The target was the translation machinery-associated protein 16 homolog from Dictyostelium discoideum.

Target sequence: MNKKDKKKAPQKVAKVLHPLSRKAKKLTLEGIRDIKKEKNANIRKKEQKPIKQLLDHFQEIVKKENKKIFTESEVSDIIDQFLKTKTPEEEIKQVTSRTNKLEFTKSQHNDEIKEFKNNGYSVPDLTNANYVRFLLNWDGDMKYITQQSLPLKKFKYIEQPKNEMETDSK

Starting binder sequence: SELERELQRLRDEMFRVLFGPLSDEAFDRFMKRIYEIRGIMDSEDFDEEKAREVIEMKRELLREMREAQREYIRELRRARGQ

Here is the predicted structure of the unmutated complex.
Amino acid sequence: MNKKDKKKAPQKVAKVLHPLSRKAKKLTLEGIRDIKKEKNANIRKKEQKPIKQLLDHFQEIVKKENKKIFTESEVSDIIDQFLKTKTPEEEIKQVTSRTNKLEFTKSQHNDEIKEFKNNGYSVPDLTNANYVRFLLNWDGDMKYITQQSLPLKKFKYIEQPKNEMETDSK
Amino acid sequence: SELERELQRLRDEMFRVLFGPLSDEAFDRFMKRIYEIRGIMDSEDFDEEKAREVIEMKRELLREMREAQREYIRELRRARGQ
Repeated sequence: MNKKDKKKAPQKVAKVLHPLSRKAKKLTLEGIRDIKKEKNANIRKKEQKPIKQLLDHFQEIVKKENKKIFTESEVSDIIDQFLKTKTPEEEIKQVTSRTNKLEFTKSQHNDEIKEFKNNGYSVPDLTNANYVRFLLNWDGDMKYITQQSLPLKKFKYIEQPKNEMETDSK
Repeated sequence: SELERELQRLRDEMFRVLFGPLSDEAFDRFMKRIYEIRGIMDSEDFDEEKAREVIEMKRELLREMREAQREYIRELRRARGQ
């Protein structure tokens, strides 16, 4: 922004030789405050990105399925879909010969799948009707949601008993 | 700050009750009030005095939420014959 201080007492602003003037201090404090706000916003975005990606995926499915409640098997399917969408097999295969990045991506993907199969993956509890209702009405804003206030529940992989030709029938 | 920590603690507790046993009517009523509180905290004139007011609003809401939850649990037990 140009000169909120074009008003009034300006020569001290124009004359950098007076760093302790009241106007110079005000401009410096405003700049520091703006930098702190931007830095804090960026930190929040990085910390929230994995959980927001998960919530967005689950919200999309809740809106599509038009159900009040889901079974554990249905939640397990949603987790499986999320893990495939997050790291598609095609994207893994297309990762270039940059060995470190490819190995890191494969390792993270495998670790998440192993966690899902062995211990369960922590996700929104769609077997709770209030959670489904919350996601239906959620506006996507992470500002008032923290990992501690958003209870997650672990669901294990549940193998589907049907063959590949029988799809999506519920 | 101490005010920020208390605001966060109360938010965390309110969501824990919100995702516990509640009737649909109670859930909708409490969600509406939670969004109203969010609106106050997002206002341009939000300050330390308003933060103290919001803390009291959250404490009162949390008491109401816990009472509604207790009543809903009693209704569920009565329906099960317990």

All structures and binding effects here were computational predictions, and none was measured.

## Design 1

With glutamine in place of Arg11 and tyrosine in place of Phe15, the predicted affinity improved. On the binder's first helix, Gln11 only grazed target Tyr144, which arginine had rested against, while Tyr15 kept the old ring's contacts with target Phe134 and Ser149. The contacts did not explain the gain, and both substitutions went forward together as the parent.

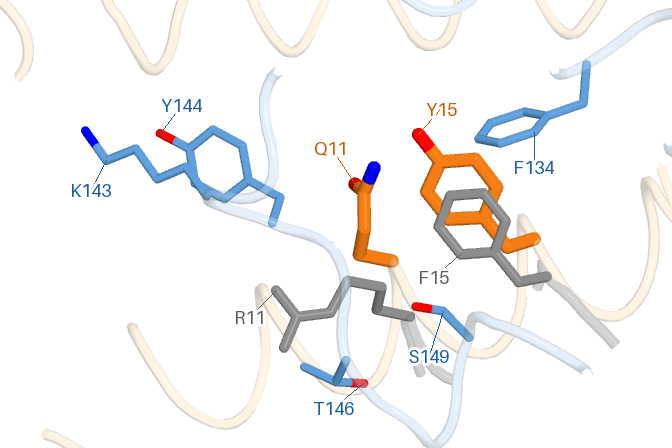
Binder Gln11 and Tyr15 (orange, old side chains gray) with target Phe134, Tyr144 and Ser149 (blue). Only one of the repeated predictions is pictured each time, with dashes for its possible hydrogen bonds; the text goes by what most predictions agree on, which may be fewer bonds.

## Design 2

Once glutamine stood in place of Asp12 and histidine in place of Arg38, binding was expected to fall sharply. No reliable pose emerged. Binder Asp12 had hydrogen-bonded to target Thr146, and Arg38, on the binder's second helix, had paired with target Asp139. A shorter, mostly neutral histidine would struggle to replace that salt bridge, though either substitution could have been responsible.

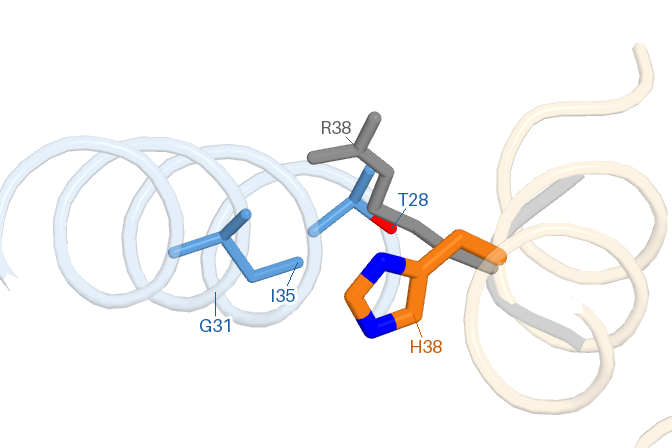
Histidine in place of binder Arg38, with target Thr28, Gly31 and Ile35.

## Design 3

For glutamate in place of Gly20 and lysine in place of Tyr35, the predicted verdict was probably unfavorable. Binder Glu20 kept the loop's backbone hydrogen bond to target Asn130, and Lys35 still bonded to the backbone of target Asn137. Elsewhere, binder Asp24 gained a salt bridge to target Lys68 while binder Asp12 came away from target Ser149, leaving no clear cause.

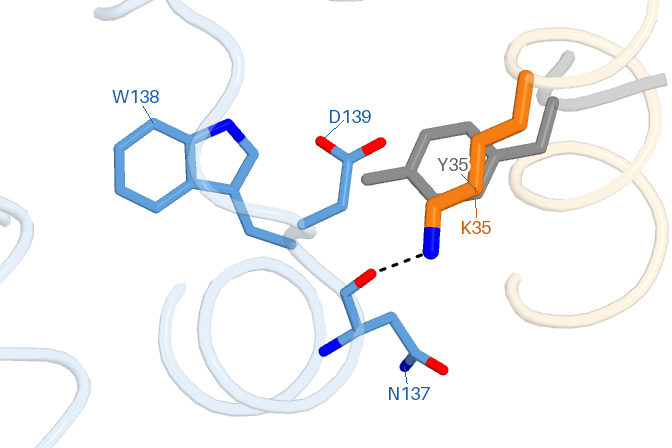
Lysine in place of binder Tyr35, with target Asn137, Trp138 and Asp139.

## Design 4

Phenylalanine in place of Tyr35 left the predicted affinity about the same. Removing the hydroxyl removed the hydrogen bond to the backbone of target Asn137, suggesting that this bond was worth little or was offset by new contacts, such as binder Tyr15 against target Ile145. The parent was kept.

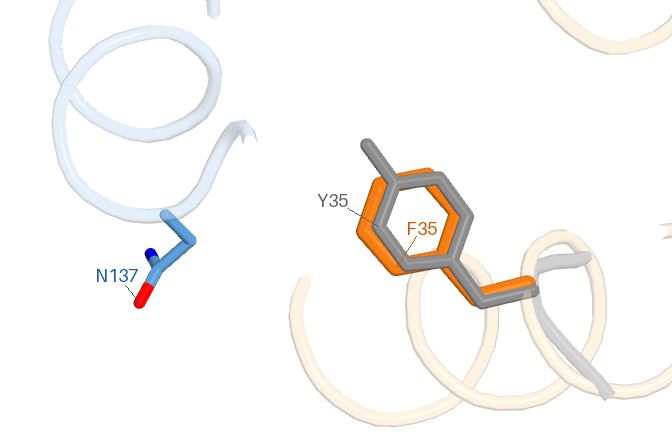
Phenylalanine in place of binder Tyr35, with target Asn137.

## Design 5

With glutamate in place of Asp24, binding was expected to increase over the parent. Both acids, on the binder's second helix, lay against target Arg133 and formed a salt bridge with it. The extra methylene plausibly let the same charge meet the arginine with a more comfortable geometry. This became the parent.

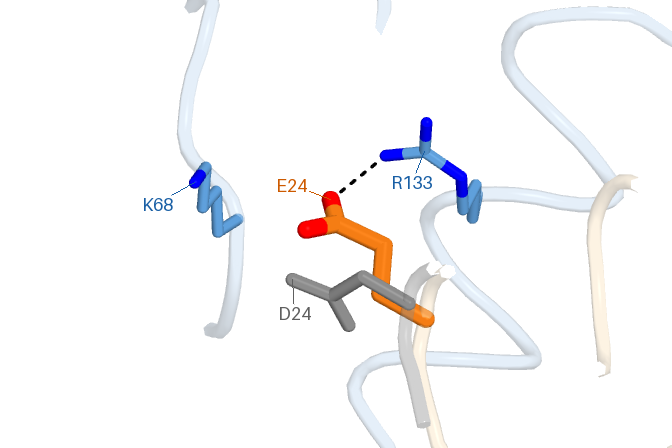
Glutamate in place of binder Asp24, with target Lys68 and Arg133.

## Design 6

Looking at methionine in place of Gln11, serine in place of Val17, methionine in place of Lys50 and arginine in place of Glu67, the computed verdict was strongly unfavorable. The binder could not be placed reliably. Of the four old residues, only Gln11 had touched the target consistently, at Tyr144, so the contacts offered little explanation.

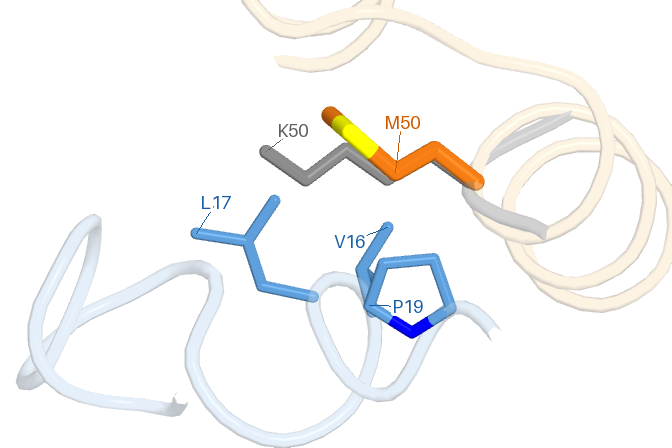
Methionine in place of binder Lys50, with target Val16, Leu17 and Pro19.

## Design 7

With isoleucine in place of Gln8, arginine in place of Phe19, histidine in place of Leu22 and valine in place of Asp42, predicted affinity was severely compromised. The pose became uncertain. Binder Phe19 had nestled against target Tyr131, Phe134 and Pro151, a nonpolar patch unlikely to welcome a charge. Isoleucine and valine also lacked the polar groups that had engaged target Lys143 and Tyr144, so several causes were plausible.

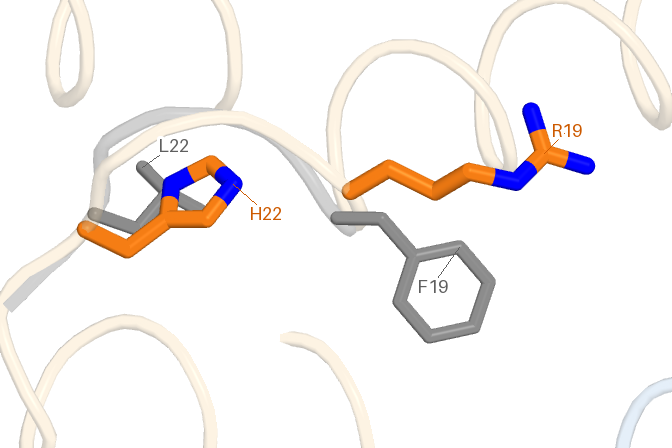
Arginine in place of binder Phe19 and histidine in place of binder Leu22.

## Design 8

Given lysine in place of Arg33 and alanine in place of Glu48, binding was expected to stay roughly level with the parent. Neither old residue had held a steady target contact. The pose shifted, bringing Ala48 on the binder's third helix against target Glu30, while binder Arg38 lost its salt bridge to target Asp141. Gains and losses may have cancelled, and neither substitution was kept.

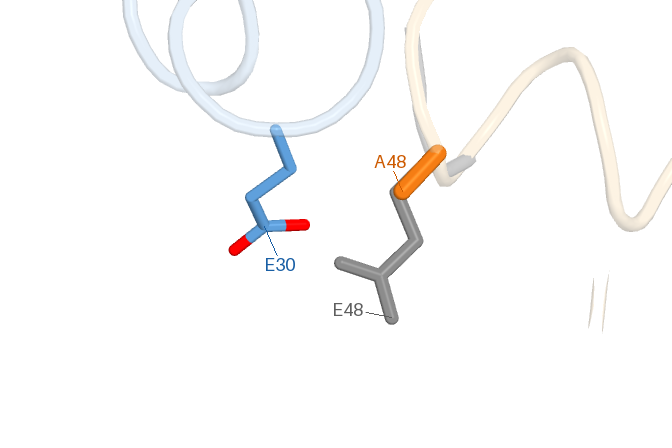
Alanine in place of binder Glu48, with target Glu30.

## Design 9

For alanine in place of Gly39 and glutamine in place of Lys58, the modelled binding verdict was unfavorable. Neither position engaged the target steadily before or after. Binder Tyr35 even gained hydrogen bonds to the backbone of target Asn137 and Asp139, so the contacts did not account for the decline.

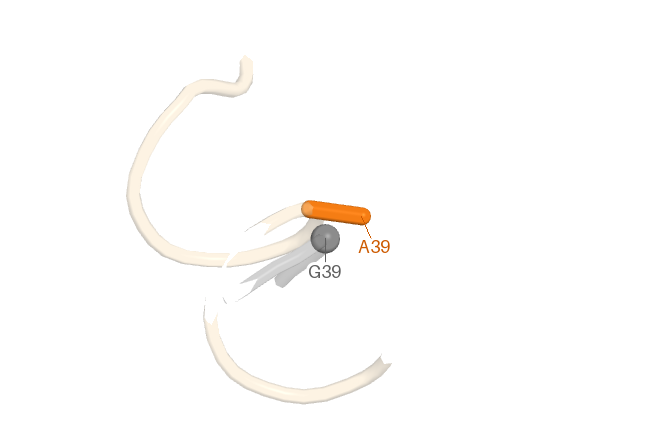
Alanine in place of binder Gly39.

## Design 10

With methionine in place of Asp12, tryptophan in place of Phe19, glutamine in place of Glu24 and glutamate in place of Asp28, predicted affinity dropped steeply. No dependable complex was found. Both acids facing target Arg133 had changed, one losing its charge, while the carboxylate bonded to target Thr146 was gone and the ring against target Phe134 had grown. Any of these could have contributed.

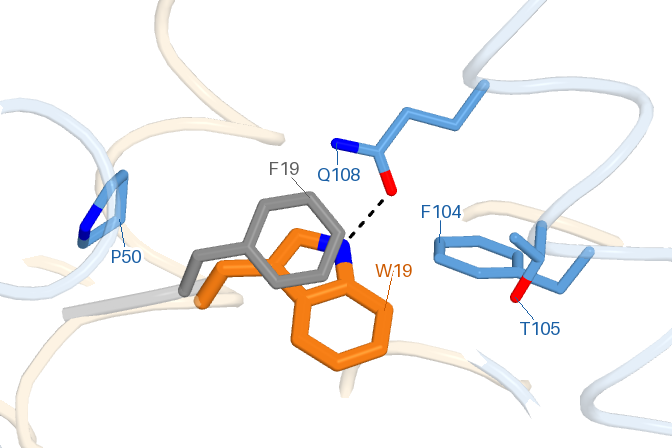
Tryptophan in place of binder Phe19, with target Pro50, Phe104, Thr105 and Gln108.

## Design 11

Once methionine stood in place of both Phe19 and Tyr35, binding was expected to decrease. Binder Met19 kept the backbone hydrogen bond to target Asn128 and the packing with Tyr131 and Phe134, but lost target Pro151. Binder position 35 remained marginal. A flexible chain may have filled the nonpolar patch less well than a flat ring, although the substitution at 19 was not tested alone.

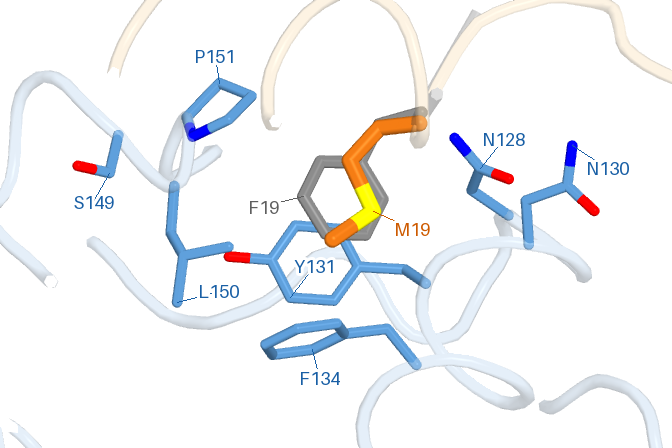
Methionine in place of binder Phe19, with target Asn128, Tyr131, Phe134 and Pro151.

## Design 12

Looking at valine in place of Tyr15, glutamine in place of Asp28, asparagine in place of Arg38 and aspartate in place of Met41, the predicted verdict was heavily unfavorable. There was no trustworthy pose. The binder had given up a ring against target Phe134 and the charges paired with target Arg133, Asp139 and Asp141, and an acid replaced a nonpolar partner of target Tyr144. These costs could not be separated.

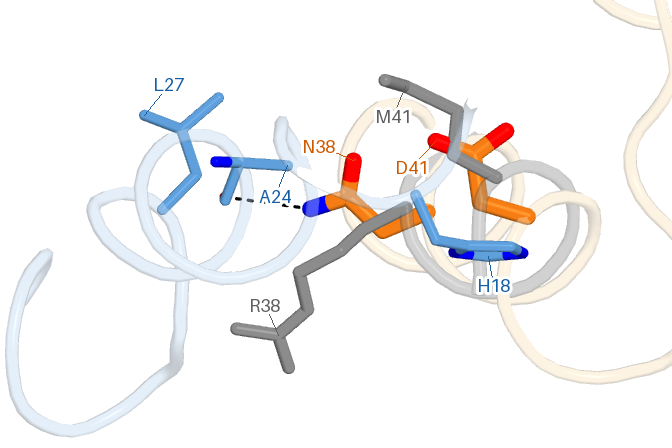
Asparagine in place of binder Arg38 and aspartate in place of Met41, with target His18, Ala24 and Leu27.

## Design 13

Isoleucine in place of Met41 compromised the predicted affinity. Methionine had reached from the second helix to target Tyr144, whereas isoleucine made no lasting contact, and binder Asp42 lost its hydrogen bond to that tyrosine. New contacts from binder Tyr15 and Ile34 did not compensate. The position apparently needed reach that a shorter, branched side chain could not supply.

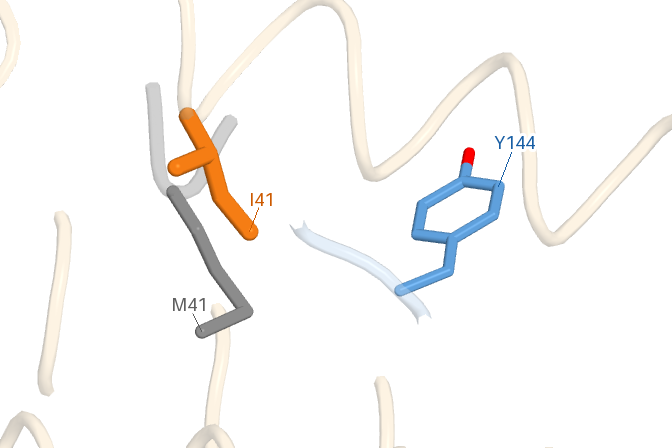
Isoleucine in place of binder Met41, with target Tyr144.

## Design 14

With phenylalanine in place of Tyr35, now on the parent carrying Glu24, binding was expected to decrease slightly. Both rings only brushed target Phe134, Asn137 and Trp138, and phenylalanine lost a faint contact with target Asp139. As in design 4, the hydroxyl seemed to matter little.

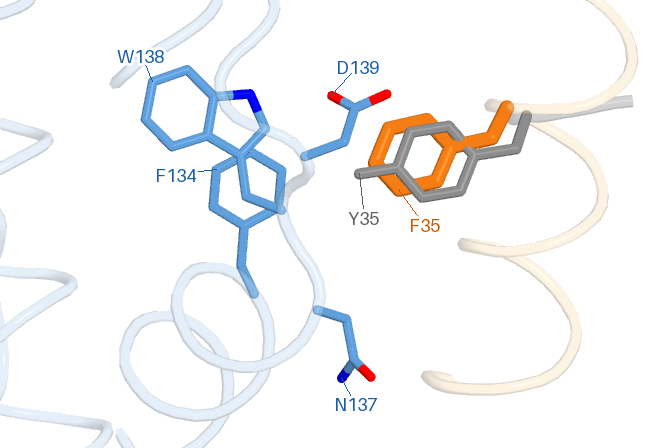
Phenylalanine in place of binder Tyr35, with target Phe134, Asn137, Trp138 and Asp139.

## Design 15

For threonine in place of Asp12, the computed binding verdict was unfavorable. Threonine stayed against target Ser149 but lost the hydrogen bond to target Thr146 and the packing with Gln148. Binder Gln8 picked up contacts with target Gln147, while binder Gly20 lost its bond to target Asn130. Aspartate's carboxylate probably suited this polar target loop better than a short, branched alcohol.

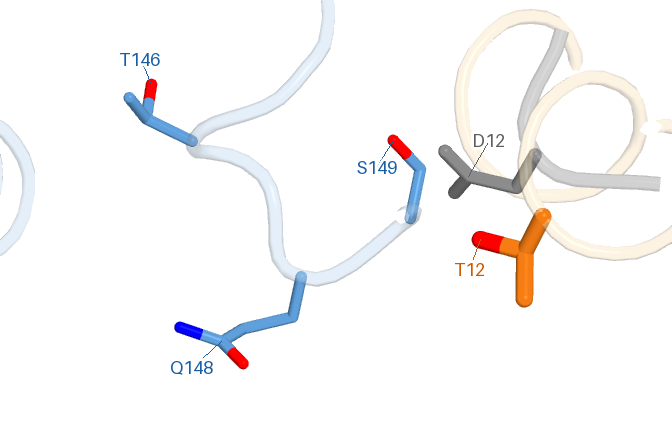
Threonine in place of binder Asp12, with target Thr146, Gln148 and Ser149.

## Design 16

With leucine in place of Gly20 and tyrosine in place of Asp42, predicted affinity was essentially unaltered. Binder Leu20 kept the backbone bond to target Asn130. Binder Tyr42 gave up the salt bridge to target Lys143, but replaced a like-charge approach to target Asp141 with a hydrogen bond and lay against target Lys143 and Tyr144. The trade looked even, and the parent stayed.

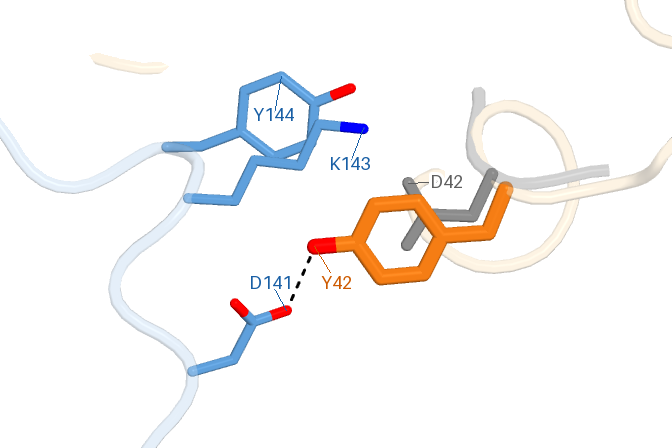
Tyrosine in place of binder Asp42, with target Asp141, Lys143 and Tyr144.

## Design 17

Given methionine in place of Gln11, serine in place of Val17, methionine in place of Tyr35 and alanine in place of Gly39, binding was expected to increase. Binder Met11 rested on target Tyr144 as glutamine had, and binder Tyr15 gained contact with target Ile145. Binder Met35 only skimmed target Asp139, while Ser17 and Ala39 stayed off the interface.

Methionine may have offered the target's ring a better nonpolar partner, and alanine generally favors a helix more than glycine, but no substitution was isolated. All four went forward, although each had appeared earlier in a losing combination.

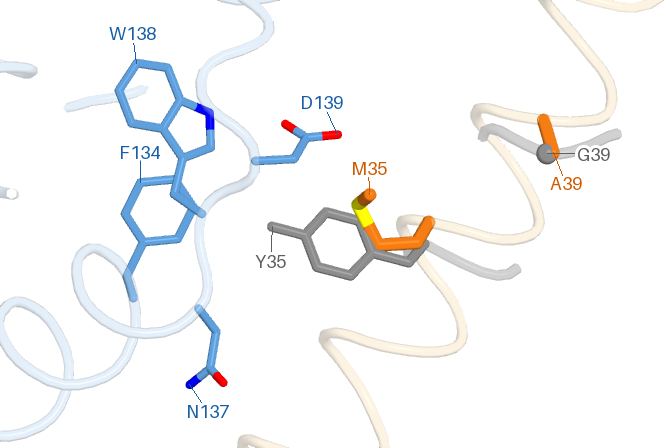
Methionine in place of binder Tyr35 and alanine in place of Gly39, with target Phe134, Asn137, Trp138 and Asp139.

## Design 18

Looking at histidine in place of Gly20, serine in place of Glu24, aspartate in place of Phe27 and asparagine in place of Met31, the predicted verdict was strongly unfavorable. The binder found no convincing position. Its Phe27 and Met31 had covered target Phe134, and its Glu24 had bridged target Lys68 and Arg133. Losing nonpolar cover and charge pairing together was a likely cause.

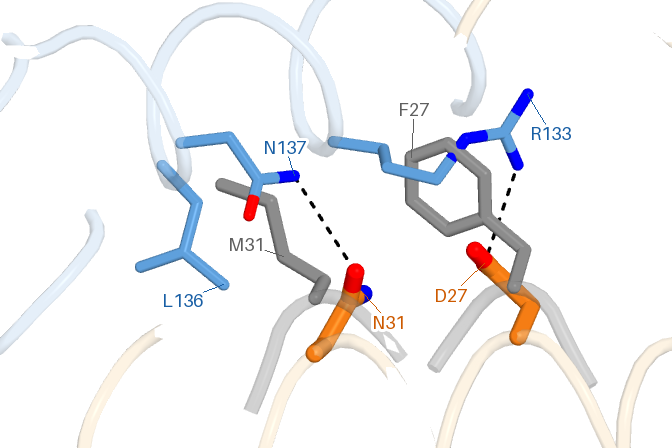
Aspartate in place of binder Phe27 and asparagine in place of Met31, with target Arg133, Leu136 and Asn137.

## What the predictions favored

Design 17 was the best overall, with predicted binding far better than the start. It carried Met11, Tyr15, Ser17, Glu24, Met35 and Ala39.

Final binder sequence: SELERELQRLMDEMYRSLFGPLSEEAFDRFMKRIMEIRAIMDSEDFDEEKAREVIEMKRELLREMREAQREYIRELRRARGQ

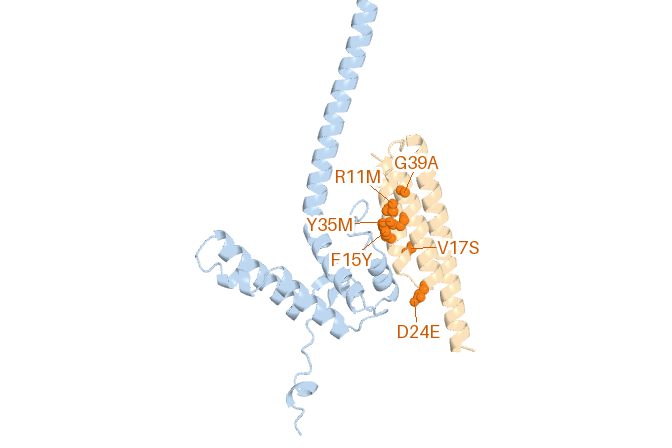
The final complex, with the target pale blue, the binder pale orange and side chains that differ from the start as orange spheres.

The predictions favored nonpolar cover for two target rings. Binder Tyr15, Phe19, Phe27 and Met31 surrounded target Phe134, with Phe19 also reaching target Tyr131, Leu150 and Pro151. The long, flexible binder Met11 and Met41 met target Tyr144.

Around these patches, they favored matched polar groups: binder Glu24 and Asp28 for target Arg133, binder Arg38 for target Asp139 and Asp141, and binder Asp12 for target Thr146 and Ser149. Single substitutions gave the clearest support to glutamate at 24, aspartate at 12 and methionine at 41. Binder positions 20, 35 and 42 appeared more tolerant.

The changes to avoid, by these predictions, were short branched side chains at binder positions 12 and 41, and combinations that put charges into the nonpolar patches or stripped the salt bridges at 24, 28 and 38.